Mutating a minibinder against a Flavobacterium DUF1311 protein

The target is a DUF1311 domain-containing protein from Flavobacterium, and the sequence used may represent one domain of it. Its site is a helical surface of mixed charged, polar and hydrophobic residues.

Target sequence: MKYILLLAFSLFSFISYSQDNTTSNYSIDVELKECIKLSEGIDAEIVKCELNAAEAWDGELNKYYKQLMGVLNPEQQKALKESQRQWIIYKDMEGSFLSQFYGKQKGSMWRVVSANRVKEIIKTRALELKEYYEIQQSF

Starting binder, 72 residues: MSEAEKLMEKAEELLAEMKASGNPNARLKARKFESFAEQYLEAEEAGDTSLMDIKLLNMEAFYEVMEIIKNQ

A model of the two together, with the target as the first chain:
Amino acid sequence: MKYILLLAFSLFSFISYSQDNTTSNYSIDVELKECIKLSEGIDAEIVKCELNAAEAWDGELNKYYKQLMGVLNPEQQKALKESQRQWIIYKDMEGSFLSQFYGKQKGSMWRVVSANRVKEIIKTRALELKEYYEIQQSF
Amino acid sequence: MSEAEKLMEKAEELLAEMKASGNPNARLKARKFESFAEQYLEAEEAGDTSLMDIKLLNMEAFYEVMEIIKNQ
């Protein structure tokens, strides 16, 4: 009994980390890579690419938030709304930290790193909300 | 009065304080609140109730951010 549970948990963990499932939802990332190629190494243009990708991921986040709210009961809706409000505050304050942390550094590449980090924060949340929606549908 | 109109009215004094602040961060957060309020009104004109809810949530978040800055 104990050894069967450990084996099942281990196998489930490996299956859960399949690369193909996580990479199949990357149309925004594909467009970002193309935009960066077209920037020809100009950091200001790369920053624009990252900001556009962040905006696209914000659109996905809003879509998944709407979908999830549409299937939650009122108590769950209240909890998600509060969680999302706190995430918005976190994202804003993290952006302020990144501005301070990278903003004193010479060289435009640090603006690229900062913009990429903001885009990743938004992408991560969008995919979390998507996962919650998919889990809700499996109940 | 809508929840967004109530929040905009509630925020008037705080916004004036943040916009007049010598702290650039306070001024930035006030501009973010105002931008989300404008986006809410645009969504309302478009009849997009889901987007209205999202913009209201951002307004609520930035109201709290301004309150945090005020109390530092």
């Amino acid at each position: 009994m104990k050894y069967i549970l450990l084996l099942a948990f281990s196998l489930f963990s490996f299956i859960s980390y399949s690369q193909d499932n996580t990479t199949s939802n990357y149309s925004i990332d594909v467009e970002l890579k193309e935009c960066i190629k077209l920037s020809e190494g100009i950091d200001a243009e790369i920053v624009k690419c990252e900001l556009n990708a962040a905006e696209a991921w914000d659109g996905e986040l809003n879509k998944y938030y709407k979908q999830l709210m549409g299937v939650l009961n009122p108590e769950q809706q209240k909890a998600l709304k509060e969680s999302q409000r706190q995430w918005i505050i976190y994202k804003d304050m993290e952006g302020s930290f990144l501005s301070q942390f990278y903003g004193k550094q010479k060289g435009s590449m640090w603006r690229v790193v900062s913009a990429n980090r903001v885009k990743e924060i938004i992408k991560t949340r969008a995919l979390e909300l998507k996962e919650y929606y998919e889990i809700q549908q499996s109940f | 009065m809508s929840e967004a109109e109530k929040l905009m009215e509630k925020a008037e004094e705080l916004l004036a304080e943040m916009k007049a602040s010598g702290n650039p961060n306070a001024r930035l957060k006030a501009r973010k609140f105002e931008s989300f309020a404008e986006q809410y009104l645009e969504a309302e004109e478009a009849g997009d109730t889901s987007l209205m809810d999202i913009k209201l949530l951002n307004m609520e978040a930035f109201y709290e951010v301004m309150e945090i800055i005020k109390n530092q």

The site runs from target N62, Y65 and K66, past K81, Q84, R85, I88 and I89, to D92, M93 and S96. The binder meets it through its third helix and two lysines on its second. All structures are computed, and every statement about binding rests on a prediction for the interface, not on a measurement. Each round mutates the template, the best binder so far, and is compared with it.

1. With L57->E in helix 3, the binder is predicted to bind much more weakly. The leucine lies against target K81, Q84, R85 and I88. Glutamate keeps K81 and forms a salt bridge with R85, but leaves Q84 and I88, while binder E60 and E64 lose their bridges to target K81 and R85. One new charge pair seems a poor exchange for this packing and two existing pairs.

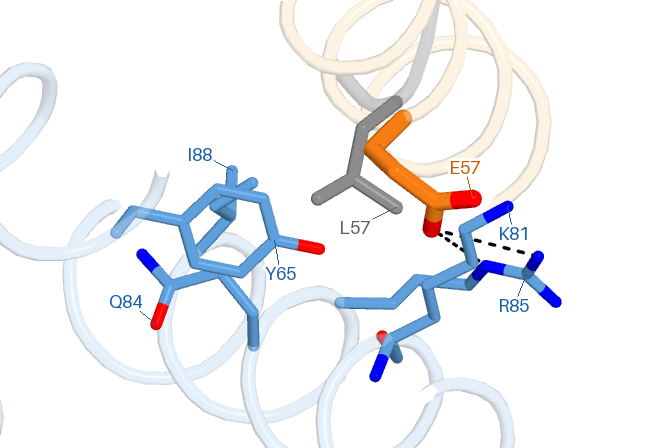
L57->E beside target K81, Q84, R85 and I88, with the old side chain gray, the new one orange and target residues blue. Throughout, dashed lines are the polar contacts of just the one model drawn; only those that persist from model to model count as bonds in the text.

2. L57->M, F62->H and I68->L, all in helix 3, together weaken predicted binding. Methionine keeps the leucine's partners and adds target Y65, and histidine rests against target D92 as phenylalanine does. Binder L68, however, leaves target M93 and only grazes I89. That lost hydrophobic contact may matter, but the three effects cannot be separated.

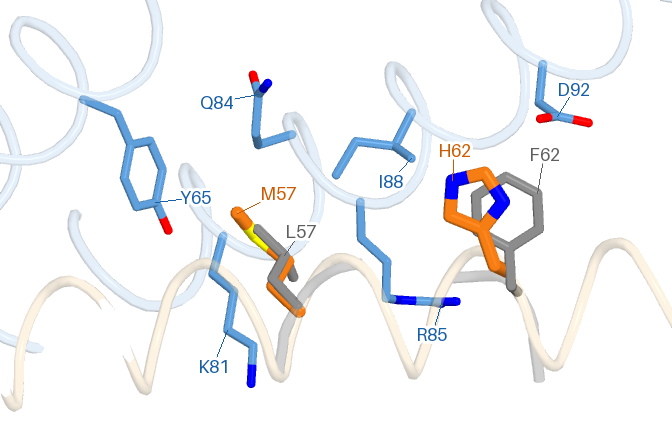
L57->M and F62->H with target Y65, K81, R85, I88 and D92.

3. The combination S50->Q, L57->H and F62->V is predicted to bind far more weakly. No reliable pose emerges, so the new contacts are unknown. In the template, binder S50 hydrogen-bonds to target K66, binder L57 covers four target residues, and binder F62 meets target D92; disturbing any of these could contribute.

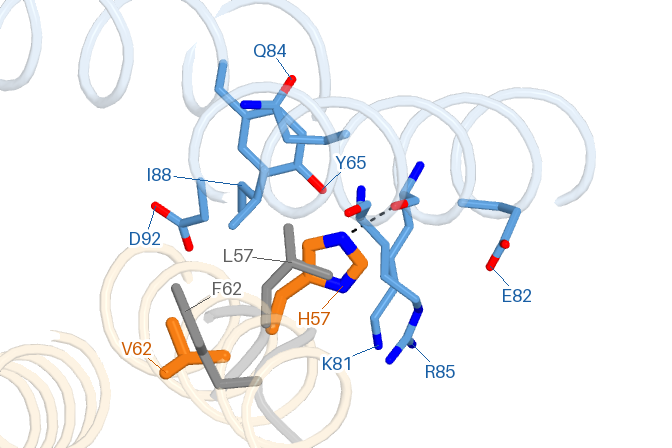
L57->H and F62->V with target K81, R85, I88 and D92.

4. Alone, L57->H also gives much weaker predicted binding. The complex is again uncertain, so this mutation suffices for a loss like that of round 3. A polar imidazole probably suits target I88 and the aliphatic stems of K81 and R85 less well than leucine does.

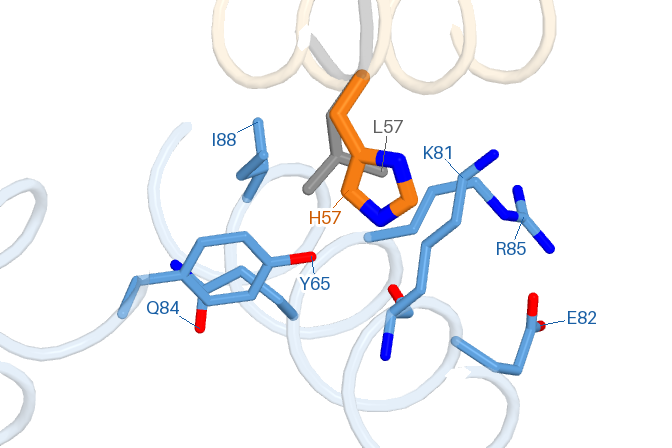
L57->H laid onto the template's pose, with target K81, Q84, R85 and I88.

5. After E60->K in helix 3, the binder is expected to bind more weakly. The salt bridge to target K81 disappears, and the lysine merely brushes target R85. Although binder L57 gains contact with target Y65, a positive charge beside two basic target residues is probably unfavorable.

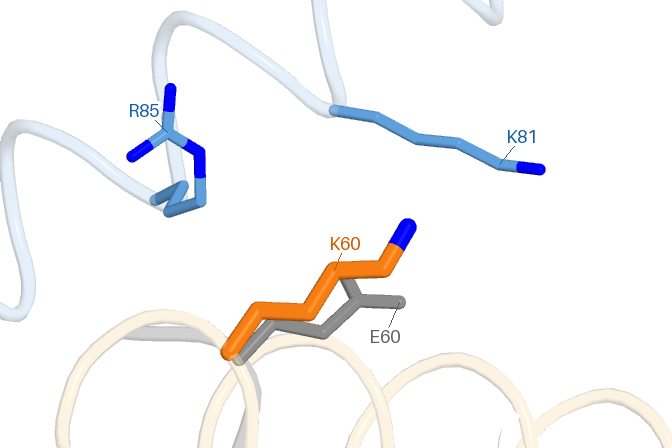
E60->K with target K81 and R85.

6. K32->V, in helix 2, yields a variant predicted to bind more weakly. The lysine forms a salt bridge with target D92, whereas the short, uncharged valine makes no lasting contact. The bridge thus appears useful even though binder K29 pairs with the same aspartate.

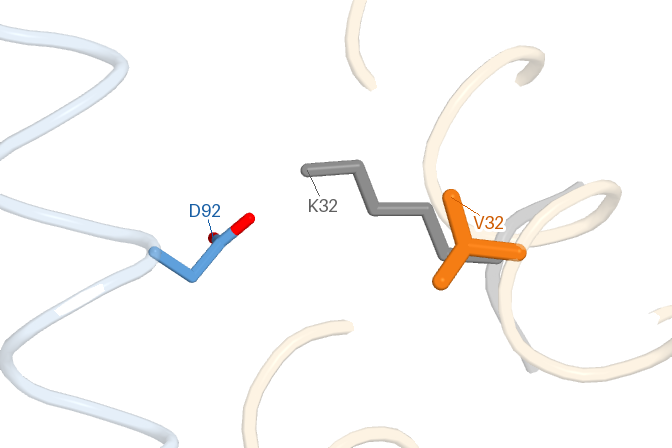
K32->V with target D92.

7. Carrying N23->D, N58->D and F62->M, the binder is predicted to bind more tightly, and it becomes the template. Binder position 23, in a loop, has no stable target contact in either form. Binder D58 touches target I88 more lightly than the asparagine, and methionine replaces phenylalanine against target D92. Binder E60 also loses its bridge to target K81. These contacts do not explain the gain, and no single mutation can be credited.

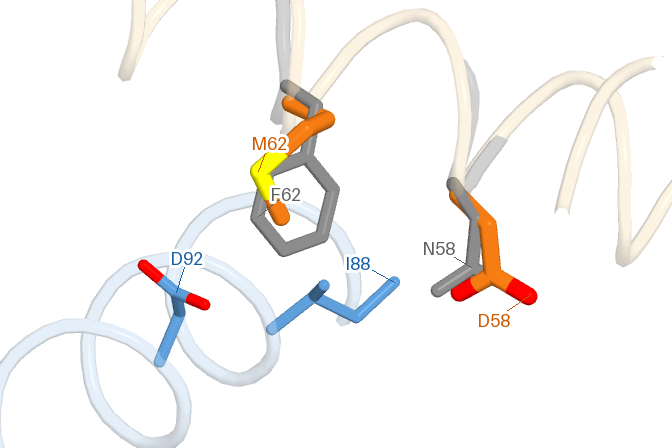
F62->M and N58->D with target I88 and D92.

8. For L51->R, A61->S and I68->L, in helix 3, predicted binding is much weaker. Binder position 51 stays clear of the target, S61 still meets target I88, and binder L68 this time retains target M93. Binder L57 even gains target Y65, and binder E60 recovers its bridge to target K81. The contacts leave the loss unexplained, though serine's hydroxyl may sit poorly against isoleucine.

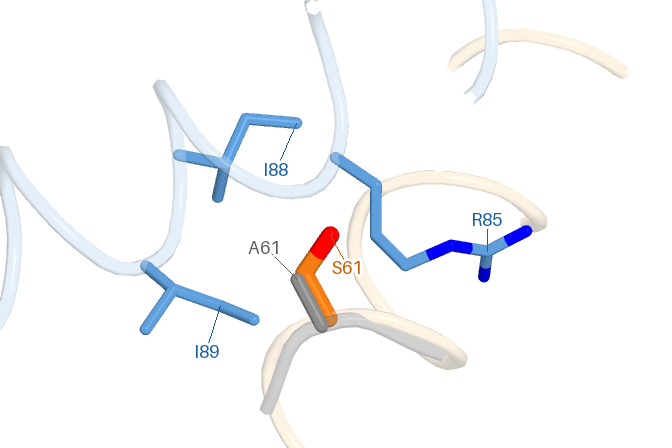
A61->S with target R85, I88 and I89.

9. A variant with S50->D, I54->V and L57->A is expected to bind far more weakly. It cannot be placed reliably on the target. Binder S50 normally lies against target K66, and binder I54 against target N62 and Y65. Shortening both I54 and L57 plausibly strips hydrophobic surface from successive turns of helix 3, although the aspartate may contribute too.

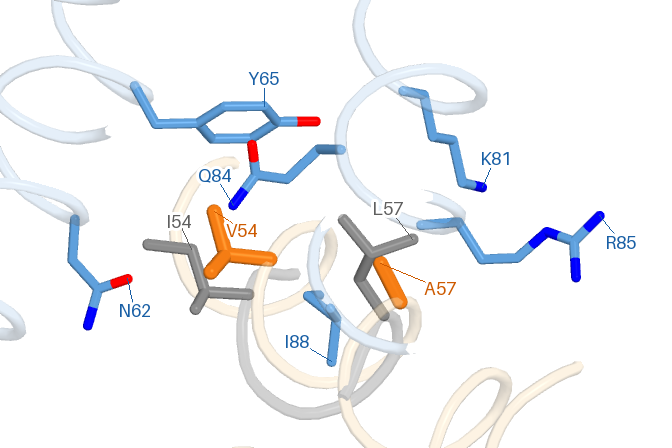
L57->A and I54->V with target N62, Y65, R85 and I88.

10. L57->F leaves predicted binding essentially unchanged, and the template keeps leucine. The ring contacts target K81, R85 and I88, but not Q84, and the binder shifts. Binder D48 gains a salt bridge to target K66, binder S50 meets target Y65, and binder D53 hydrogen-bonds to that tyrosine. Meanwhile binder K29 loses target D92 and S96. A larger nonpolar residue therefore seems tolerable, with gains at one end of the interface offsetting losses at the other.

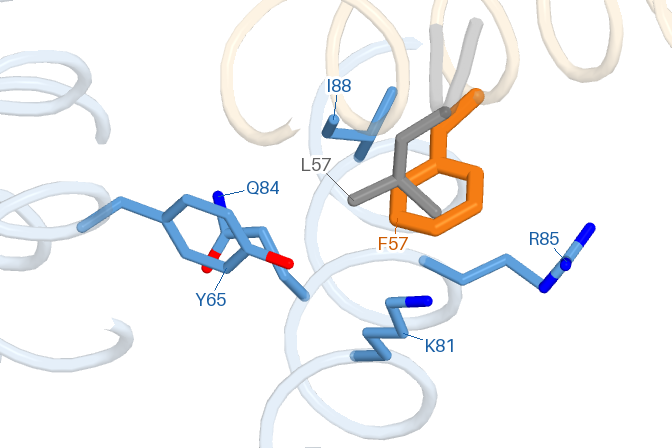
L57->F with target Y65, K81, Q84, R85 and I88.

11. Introducing L57->Y, D58->S and A61->L makes predicted binding much weaker. No dependable pose is found. All three binder positions touch target I88 in the template, D58 only lightly. Enlarging two of them may crowd that residue, and tyrosine adds a polar hydroxyl, but neither explanation is tested alone.

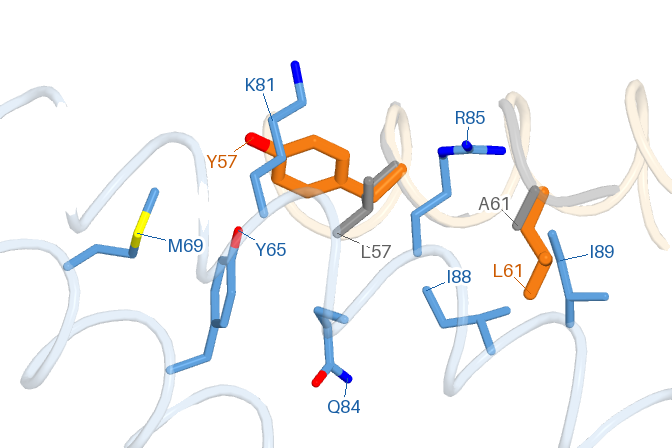
L57->Y and A61->L laid onto the template's pose, with target R85, I88 and I89.

12. With L51->H, L57->W and I68->D, the prediction is for far weaker binding. The binder's placement is unresolved. Its L51 has no regular target partner to lose, but tryptophan may be too bulky for the leucine's space, and aspartate puts a charge where isoleucine meets target M93.

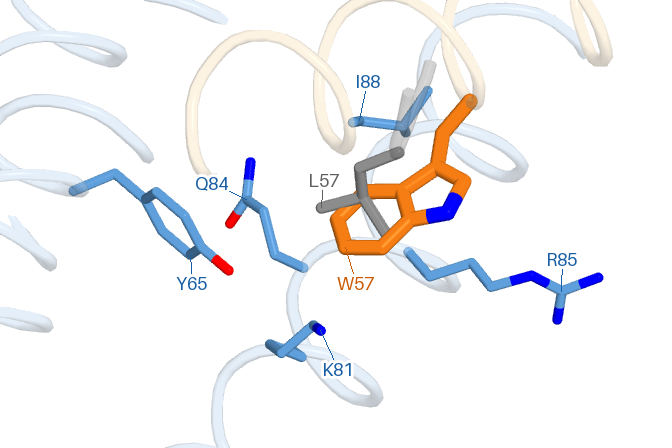
L57->W with target Y65, K81, Q84, R85 and I88.

13. The single mutation V65->E, in helix 3, is predicted to make the binder bind much more weakly. The valine sits against target I89, and the variant has no trustworthy pose. A carboxylate here would probably be shielded from water by a hydrophobic neighbor while lying near the like charge of target D92.

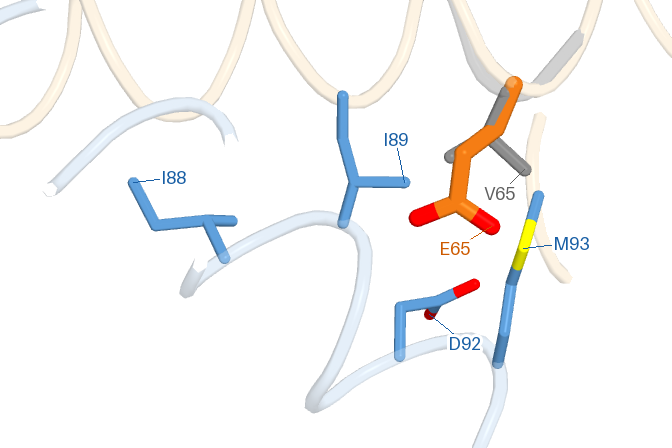
V65->E laid onto the template's pose, with target I88, I89, D92 and M93.

14. D23->N, N25->Y and D53->E produce a binder expected to bind far more weakly. Binder positions 23 and 53 lack persistent target contacts before and after. In helix 2, binder N25 skims target S96, whereas the tyrosine hydrogen-bonds to target S99. The new bond evidently does not ensure a gain, and the contacts do not account for the loss.

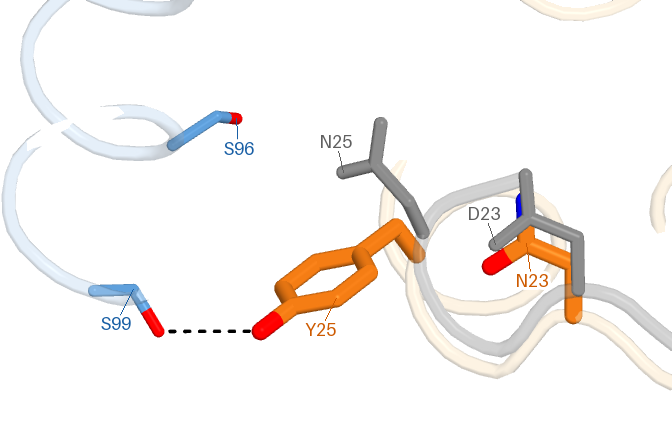
N25->Y and D23->N with target S96 and S99.

15. With E60->D, the binder is predicted to bind more tightly, and this variant becomes the template. Since round 7, the glutamate has had only glancing contact with target K81 and R85. Aspartate, one methylene shorter, forms a salt bridge with R85, which also pairs with binder E64. The shorter side chain probably holds the same charge in a better position.

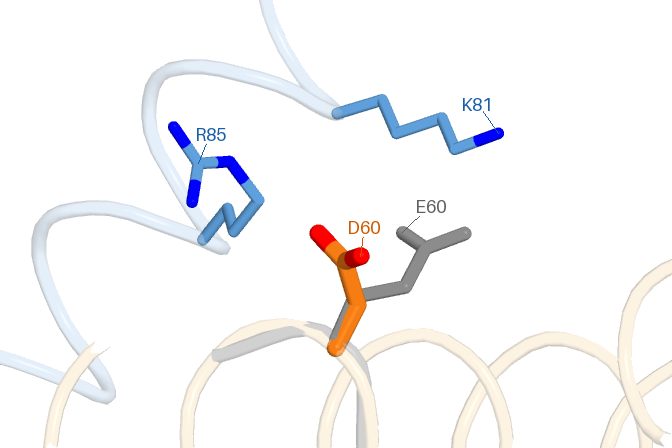
E60->D with target K81 and R85.

16. On this template, L57->H is predicted to bind much more weakly. The leucine's packing against target K81, Q84, R85 and I88 gives way to an uncertain complex, as in round 4. The mutations adopted since then do not appear to relieve the need for a nonpolar residue here.

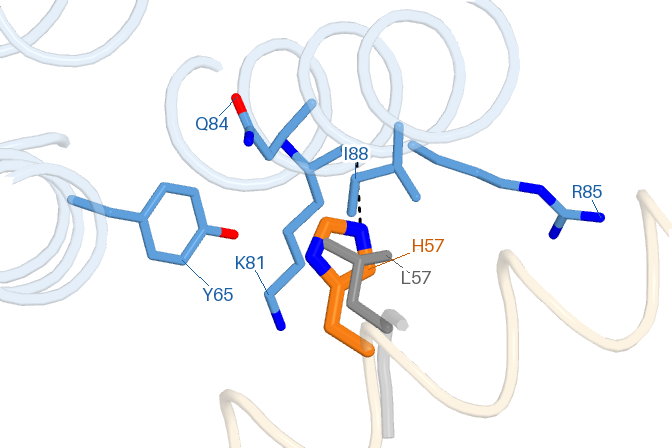
L57->H with target Y65, K81, Q84, R85 and I88.

The best design is that of round 15, carrying N23->D, N58->D, E60->D and F62->M. Its interface is modelled with confidence, and it is predicted to bind more tightly than the starting binder.

Final binder: MSEAEKLMEKAEELLAEMKASGDPNARLKARKFESFAEQYLEAEEAGDTSLMDIKLLDMDAMYEVMEIIKNQ

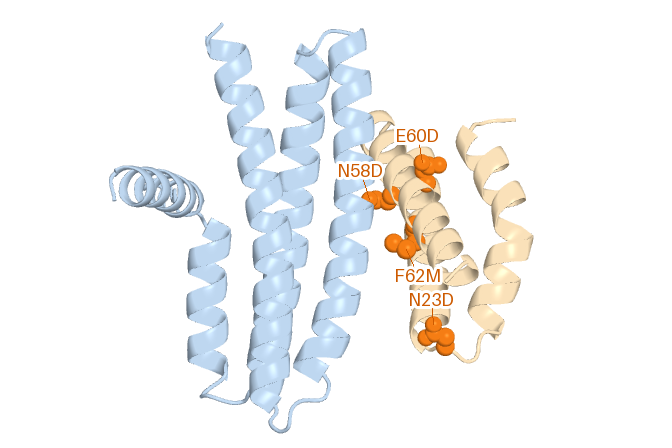
The final complex, with the target pale blue, the binder pale orange and side chains that differ from the start as orange spheres.

For this target, the predictions favor a hydrophobic strip along binder helix 3, flanked by complementary charges. Binder position 57, against target K81, Q84, R85 and I88, wants a substantial nonpolar side chain: leucine, or phenylalanine with a shifted pose. Binder V65 suits target I89. The binder's I54 against target N62 and Y65, A61 against target I88, and I68 against target M93 complete the strip, although these were changed only in combinations.

Around the strip, the models favor acidic residues facing target R85, with aspartate preferred at binder position 60 alongside E64. Opposite target D92 they favor lysine at binder position 32, accompanied by K29 and M62. They disfavor glutamate or histidine at binder position 57, glutamate at 65, a positive charge at 60 and loss of the lysine at 32. An added salt bridge or hydrogen bond is not in itself a sign of tighter predicted binding, especially when it costs existing packing.